# Designing a minibinder for a Prevotellaceae DUF3244 domain-containing protein

The target, a DUF3244 domain-containing protein from Prevotellaceae: MKKIIIFTLLLLLTTLPSTAKGIKTHMDGMRQHGGARSAIPSVMVDQESAYVTVEISRYSGEYAIYISDEYGVPLSNTNGIVEGRTYSILETEDLPIGNYTIMIVLGNLVYKGKFHITH

The starting binder: SSYSFTEYELEILKEALKVIAAVRKNGGFASDEIRNKAKTLLAALKELLKENPDSSKFKRVIKKLEDILAAHQ

This is the structural model for those sequences.
Amino acid sequence: MKKIIIFTLLLLLTTLPSTAKGIKTHMDGMRQHGGARSAIPSVMVDQESAYVTVEISRYSGEYAIYISDEYGVPLSNTNGIVEGRTYSILETEDLPIGNYTIMIVLGNLVYKGKFHITH
Amino acid sequence: SSYSFTEYELEILKEALKVIAAVRKNGGFASDEIRNKAKTLLAALKELLKENPDSSKFKRVIKKLEDILAAHQ
């Protein structure tokens, strides 16, 4: 019954508009690997007005995600363990208007992206 | 701290944060429909918290929803 209630709530919520904006990331500090794309992790970053979401797939291990301002001051972070695929969400509503960096660390791989907050 | 969210948990969090941001930006709820969605999201998050009671993310978003609902009755 709780699963049915949750499904009903999700259906009622699907009418809210989405303004998702993809954040392009690049693998920093590592050589680009030429080969089968399925051999490397997938990191997808999307920005909405009040949060950033990160999807990590094709990876198992420890991860960390950091948001820093344009001066490199750390503002927000999250970490955990991925078993093949996970989602993470970082709140940004309380951050001032400005430019930011998101960094996703998967073991020895580092993905960096830049984004702008305009409330 | 953080952990991996299920797809349903992520969608509930996304919707809650969108409602919170909209209410704060507008200085209130745009309609009774949006207010009711906030109450529904709050109930859903409280159920999710029971299954993961140490989640600081769920606790923080629950508090934000409670605050806007109290402030804009």

All structures and binding effects described here come from prediction rather than measurement.

## 1. K18H+R24Y

In the starting binder, our first parent sequence, K18 in helix 1 rests on target Y51, and R24 forms salt bridges with target E93 and D94. Can you tell whether K18H+R24Y improves or worsens predicted binding?

It worsens it greatly, so the parent stays. The mutant cannot be placed reliably on the target. Losing positive charge near acidic residues may matter, but neither mutation can be blamed alone.

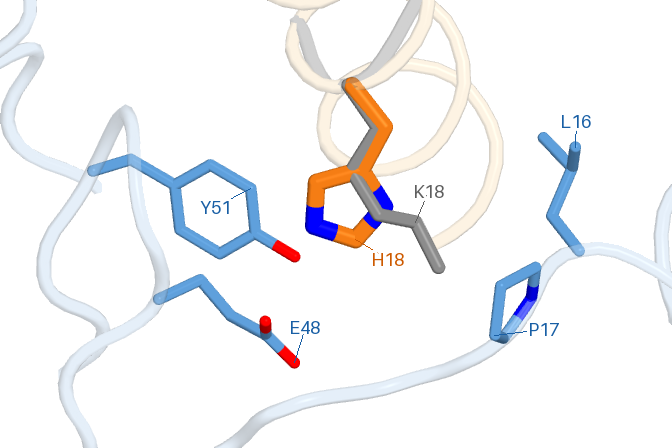
K18H laid onto the parent's pose near target L16, P17, E48 and Y51, with the old side chain gray, the new one orange and target residues blue. Only one of the repeated predictions is pictured each time, with dashes for its possible hydrogen bonds; the text goes by what most predictions agree on, which may be fewer bonds.

## 2. F5L

F5, in the binder's opening loop, lies against target I89. What does F5L do to modelled binding?

It strengthens it, and the mutant becomes the parent sequence. L5 sits against target Y87 and S88, while its backbone hydrogen-bonds to T86 and the backbone of Y87. Leucine probably lets the loop settle along this target strand.

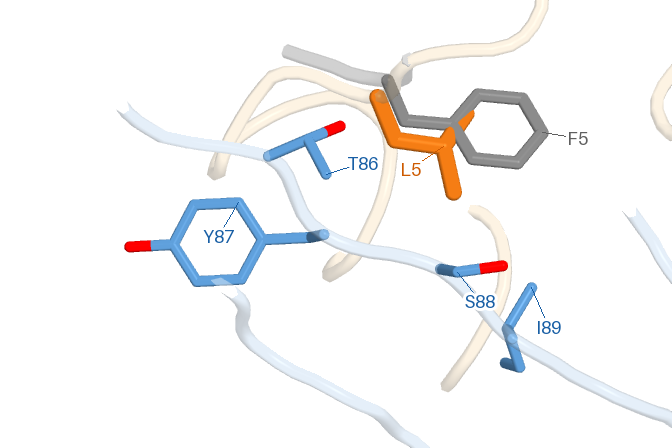
F5L beside target T86, Y87, S88 and I89.

## 3. K14G

Binder K14, in helix 1, lies across target Y51 and T53. Would you expect K14G to outperform the parent sequence?

It underperforms in the prediction and is dropped. G14 only grazes target Y51 and I89. Glycine removes lysine's long packing surface and may also loosen the helix.

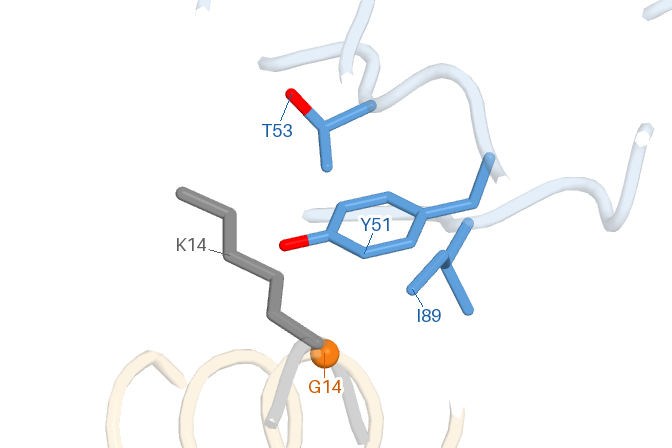
K14G beside target Y51, T53 and I89.

## 4. E47A

E47, in binder helix 2, touches target M1. Does E47A weaken or strengthen the computed association?

It does neither, and E47 stays. Alanine has no lasting target contact, suggesting that touching the tip of the target chain adds little.

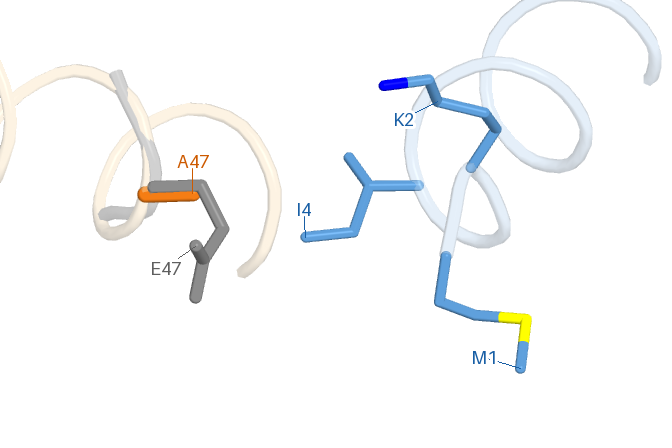
E47A with target M1, K2 and I4.

## 5. L10M

L10, in binder helix 1, nestles against target Y87 and I89. Does L10M improve or worsen predicted binding?

It worsens it, so leucine remains. M10 keeps both partners and adds target S88, while binder E47 loses its apparently dispensable contact with target M1. These contacts do not explain the decline.

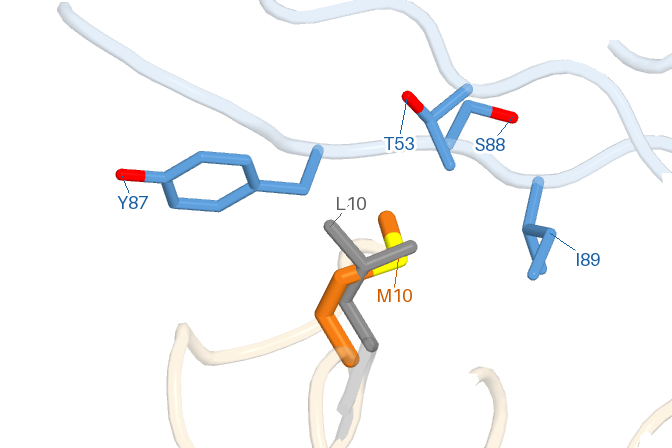
L10M among target T53, Y87, S88 and I89.

## 6. Y3N+K18R

Binder loop residue Y3 skims target Y63, N79 and G80, while K18 now only brushes target L16 and Y51. What does Y3N+K18R do to binding?

It strengthens predicted binding, and both mutations carry forward. N3 rests on target N79 and hydrogen-bonds to its backbone. R18 forms a salt bridge with target E48 and both packs against and hydrogen-bonds to Y51. Asparagine's compact amide and arginine's long, charged side chain seem well suited, though their contributions cannot be separated.

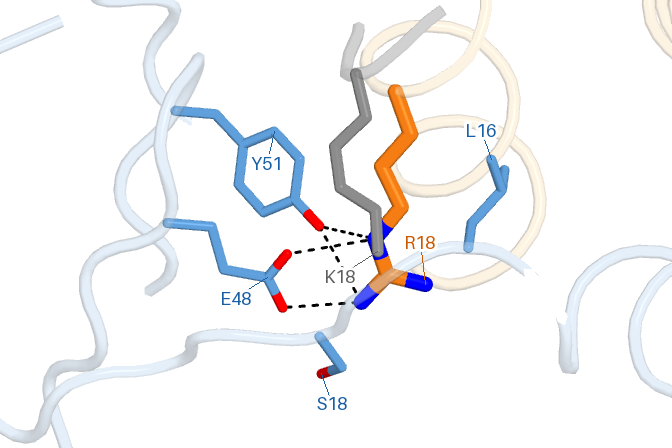
K18R with target L16, S18, E48 and Y51.

## 7. A43V

A43, in binder helix 2, has no persistent target partner. Is it fair to say that A43V outperforms the parent sequence?

No, predicted binding is on par, and alanine stays. Valine also makes no lasting contact, so its extra bulk probably goes unused.

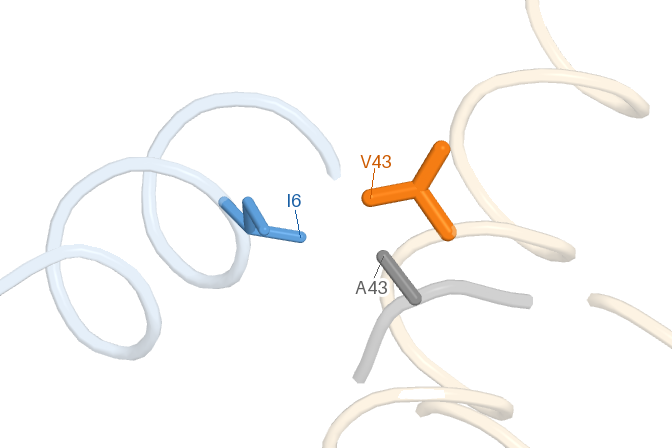
A43V with target I6.

## 8. E7P

E7, near the start of binder helix 1, leans on target Y87. Does E7P weaken or strengthen the modelled association?

It does neither, and the parent is retained. Proline still meets Y87, suggesting that this contact needs no charge. A helix's first turn also often tolerates proline.

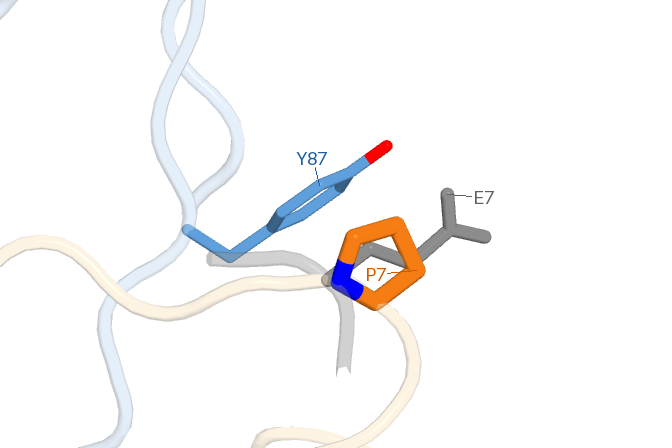
E7P beside target Y87.

## 9. N3L+L17I

Binder N3 hydrogen-bonds to the backbone of target N79, and L17 in helix 1 contacts target Y51, I89 and E91. Can you tell whether N3L+L17I improves or worsens binding?

Predicted binding becomes far worse, and the pair is discarded. L3 has no stable contact, whereas I17 keeps the old partners and adds target A50. Leucine cannot replace the amide's hydrogen bond, and beta-branched isoleucine may suit the helix less well. Either or both could be responsible.

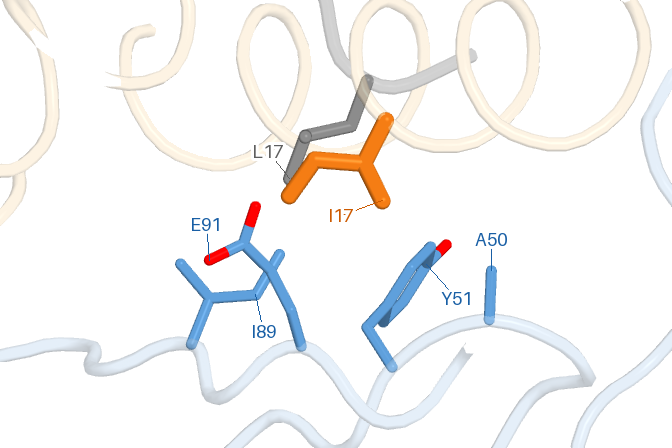
L17I among target A50, Y51, I89 and E91.

## 10. S2N

S2, in the binder's opening loop, hydrogen-bonds to the backbone of target I81. What does S2N do to computed binding?

It strengthens it and joins the parent sequence. N2 keeps that bond and packs against target G80 and I81, while binder N3 gains a backbone-to-backbone hydrogen bond with target N79. The larger polar side chain appears to seat the loop more closely.

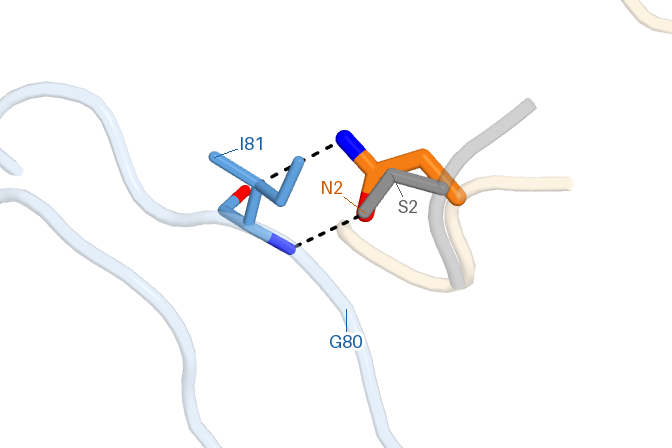
S2N beside target G80 and I81.

## 11. K14H

Binder K14 still rests on target Y51 and T53. Would you expect K14H to outperform the parent sequence?

It is predicted to underperform by a wide margin, so lysine stays. No reliable bound arrangement emerges. Together with K14G, this suggests that the site favors lysine's reach, flexibility or charge.

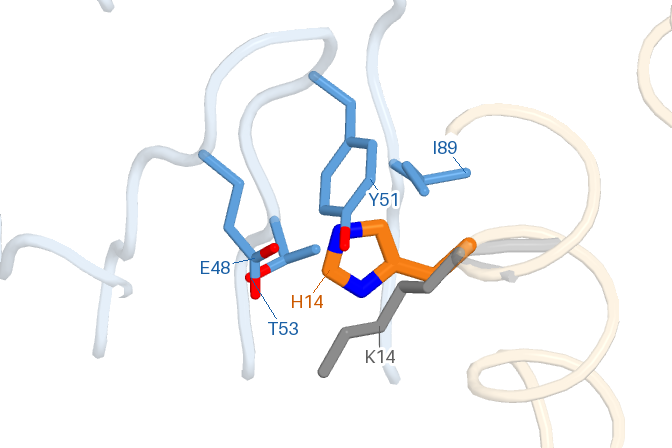
K14H laid onto the parent's pose near target E48, Y51, T53 and I89.

## 12. Y8S

Y8, in binder helix 1, only grazes target I4, I5 and T8. Does Y8S weaken or strengthen the predicted association?

It does neither and is not kept. Serine just brushes target L10, so the aromatic ring seems to contribute little here.

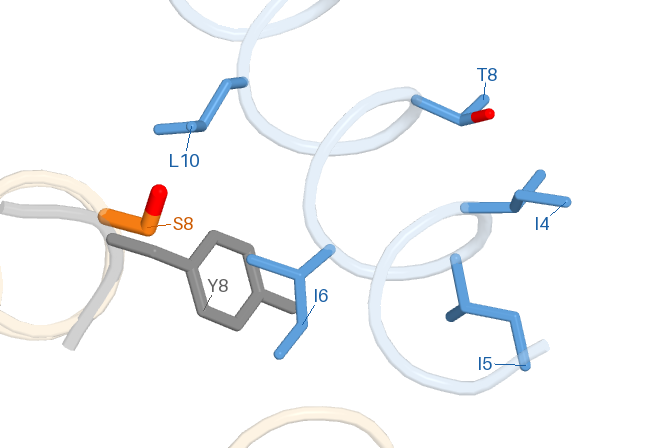
Y8S with target I4, I5, I6, T8 and L10.

## 13. L10F+K57L

Binder L10 contacts target T53, Y87 and I89. K57, in binder helix 3, lies against I89 and hydrogen-bonds to its backbone. Does L10F+K57L improve or worsen modelled binding?

It looks neutral, and the parent stays. F10 keeps the same partners, but L57 loses the hydrogen bond, and binder L17 loses its packing against target I89 and E91. New bonds from binder K14 to target Y51 and binder K64 to target E93 may compensate. Each mutation's own effect remains unknown.

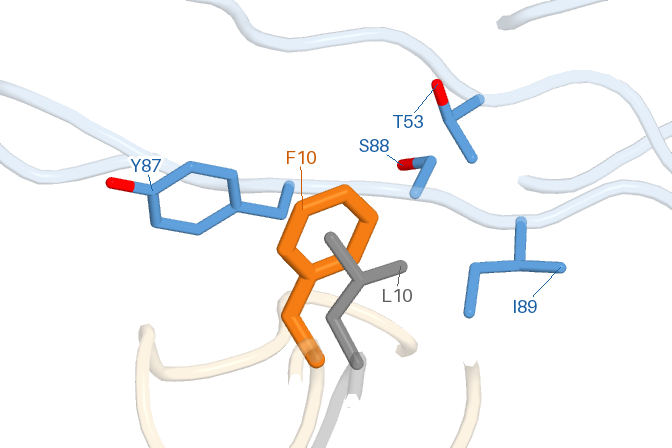
L10F among target T53, Y87, S88 and I89.

## 14. K37E+R60V

K37, in binder helix 2, touches target L11 and hydrogen-bonds to T15. R60, in binder helix 3, forms a salt bridge with target E91. What does K37E+R60V do to binding?

Predicted binding holds steady, and neither mutation is adopted. E37 merely skims target L12 and T15, and V60 scarcely reaches E91. The lost polar contacts may be worth little, or new packing of binder V19 against target L16 may offset them.

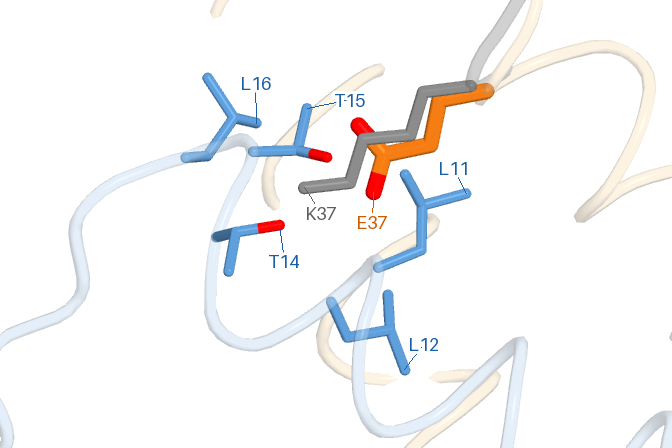
K37E with target L11, L12, T14, T15 and L16.

## 15. L5Y

Binder L5 packs against target Y87 and S88, with its backbone hydrogen-bonded to T86 and Y87. Is it fair to say that L5Y outperforms the parent sequence?

No, computed binding is comparable, and leucine remains. Y5 keeps the backbone bonds and rests on target Y87 and I89, although binder N2 loses its hold on target I81. Since a ring fits here, backbone pairing may matter more than side-chain size.

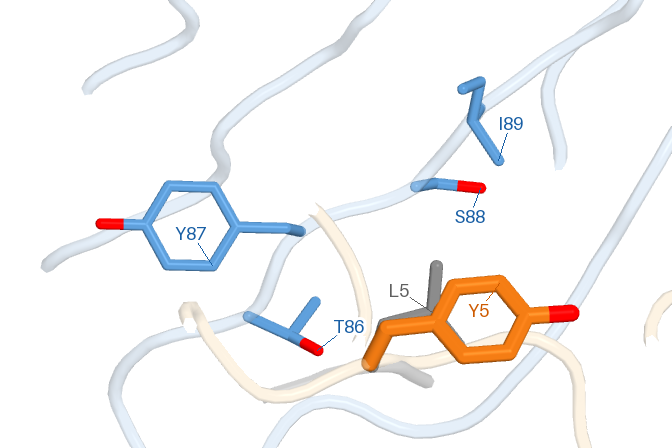
L5Y beside target T86, Y87, S88 and I89.

## 16. E33H

E33, in binder helix 2, makes only glancing contact with target T14. Does E33H weaken or strengthen the modelled association?

It does neither, so glutamate stays. Histidine finds no steady partner, and the position is probably too peripheral to matter.

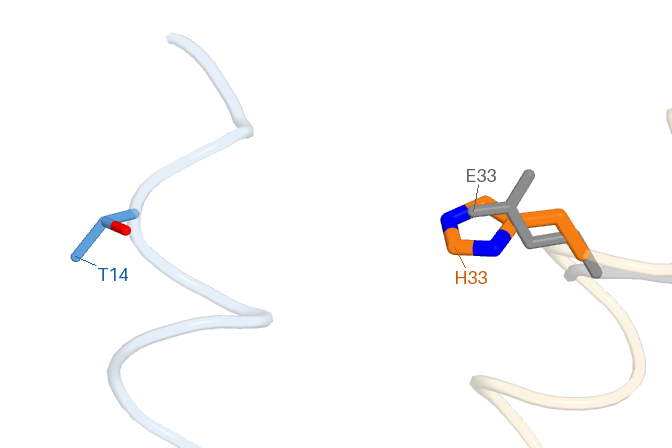
E33H with target T14.

## 17. K37E

In the parent sequence, K37 still touches target L11 and hydrogen-bonds to T15. Can you tell whether K37E alone improves or worsens predicted binding?

It looks neutral and is not carried forward. E37 only brushes target L10, L13, T14 and T15, while binder E15 gains contact with target L10. Tolerance of this charge reversal suggests that K37 is not an anchor.

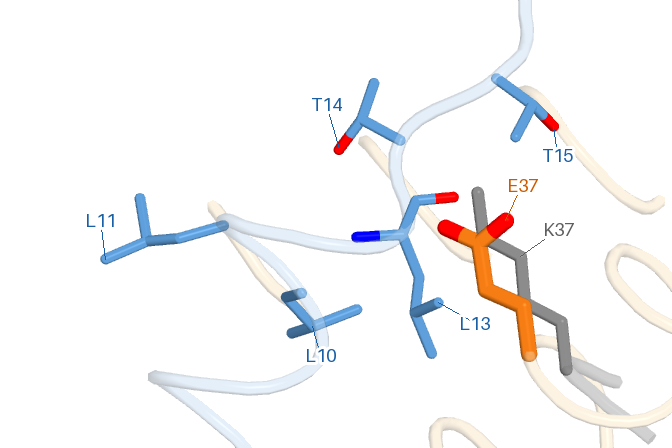
K37E with target L10, L11, L13, T14 and T15.

## What this target wants from a binder

The best design carries S2N+Y3N+F5L+K18R and is predicted to bind far better than the start, with a confidently modelled interface.

Its sequence: SNNSLTEYELEILKEALRVIAAVRKNGGFASDEIRNKAKTLLAALKELLKENPDSSKFKRVIKKLEDILAAHQ

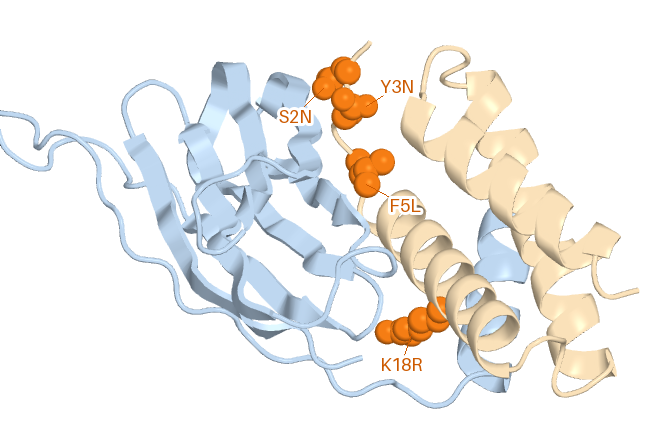
The final complex, with the target pale blue, the binder pale orange and side chains that differ from the start shown as orange spheres.

The predictions favor an opening loop that hydrogen-bonds along the target's strands at N79, I81, T86 and Y87. Asparagine suits binder position 2 and probably position 3, which changes only alongside other mutations. At position 5, leucine or tyrosine supports the backbone pairing.

In helix 1, they favor hydrophobic packing from binder L10, L13 and L17 around target I89, flanked by long, positively charged side chains: K14 across target Y51 and T53, and R18 reaching target E48 and Y51. Binder R24, R60 and K64 meet the target's acidic E91 and E93, although R60 appears replaceable. Binder positions 7, 8, 33, 37, 43 and 47 tolerate the substitutions tried without predicted gain.

The predictions argue against glycine or histidine at binder position 14, methionine at position 10, and the combinations K18H+R24Y and N3L+L17I.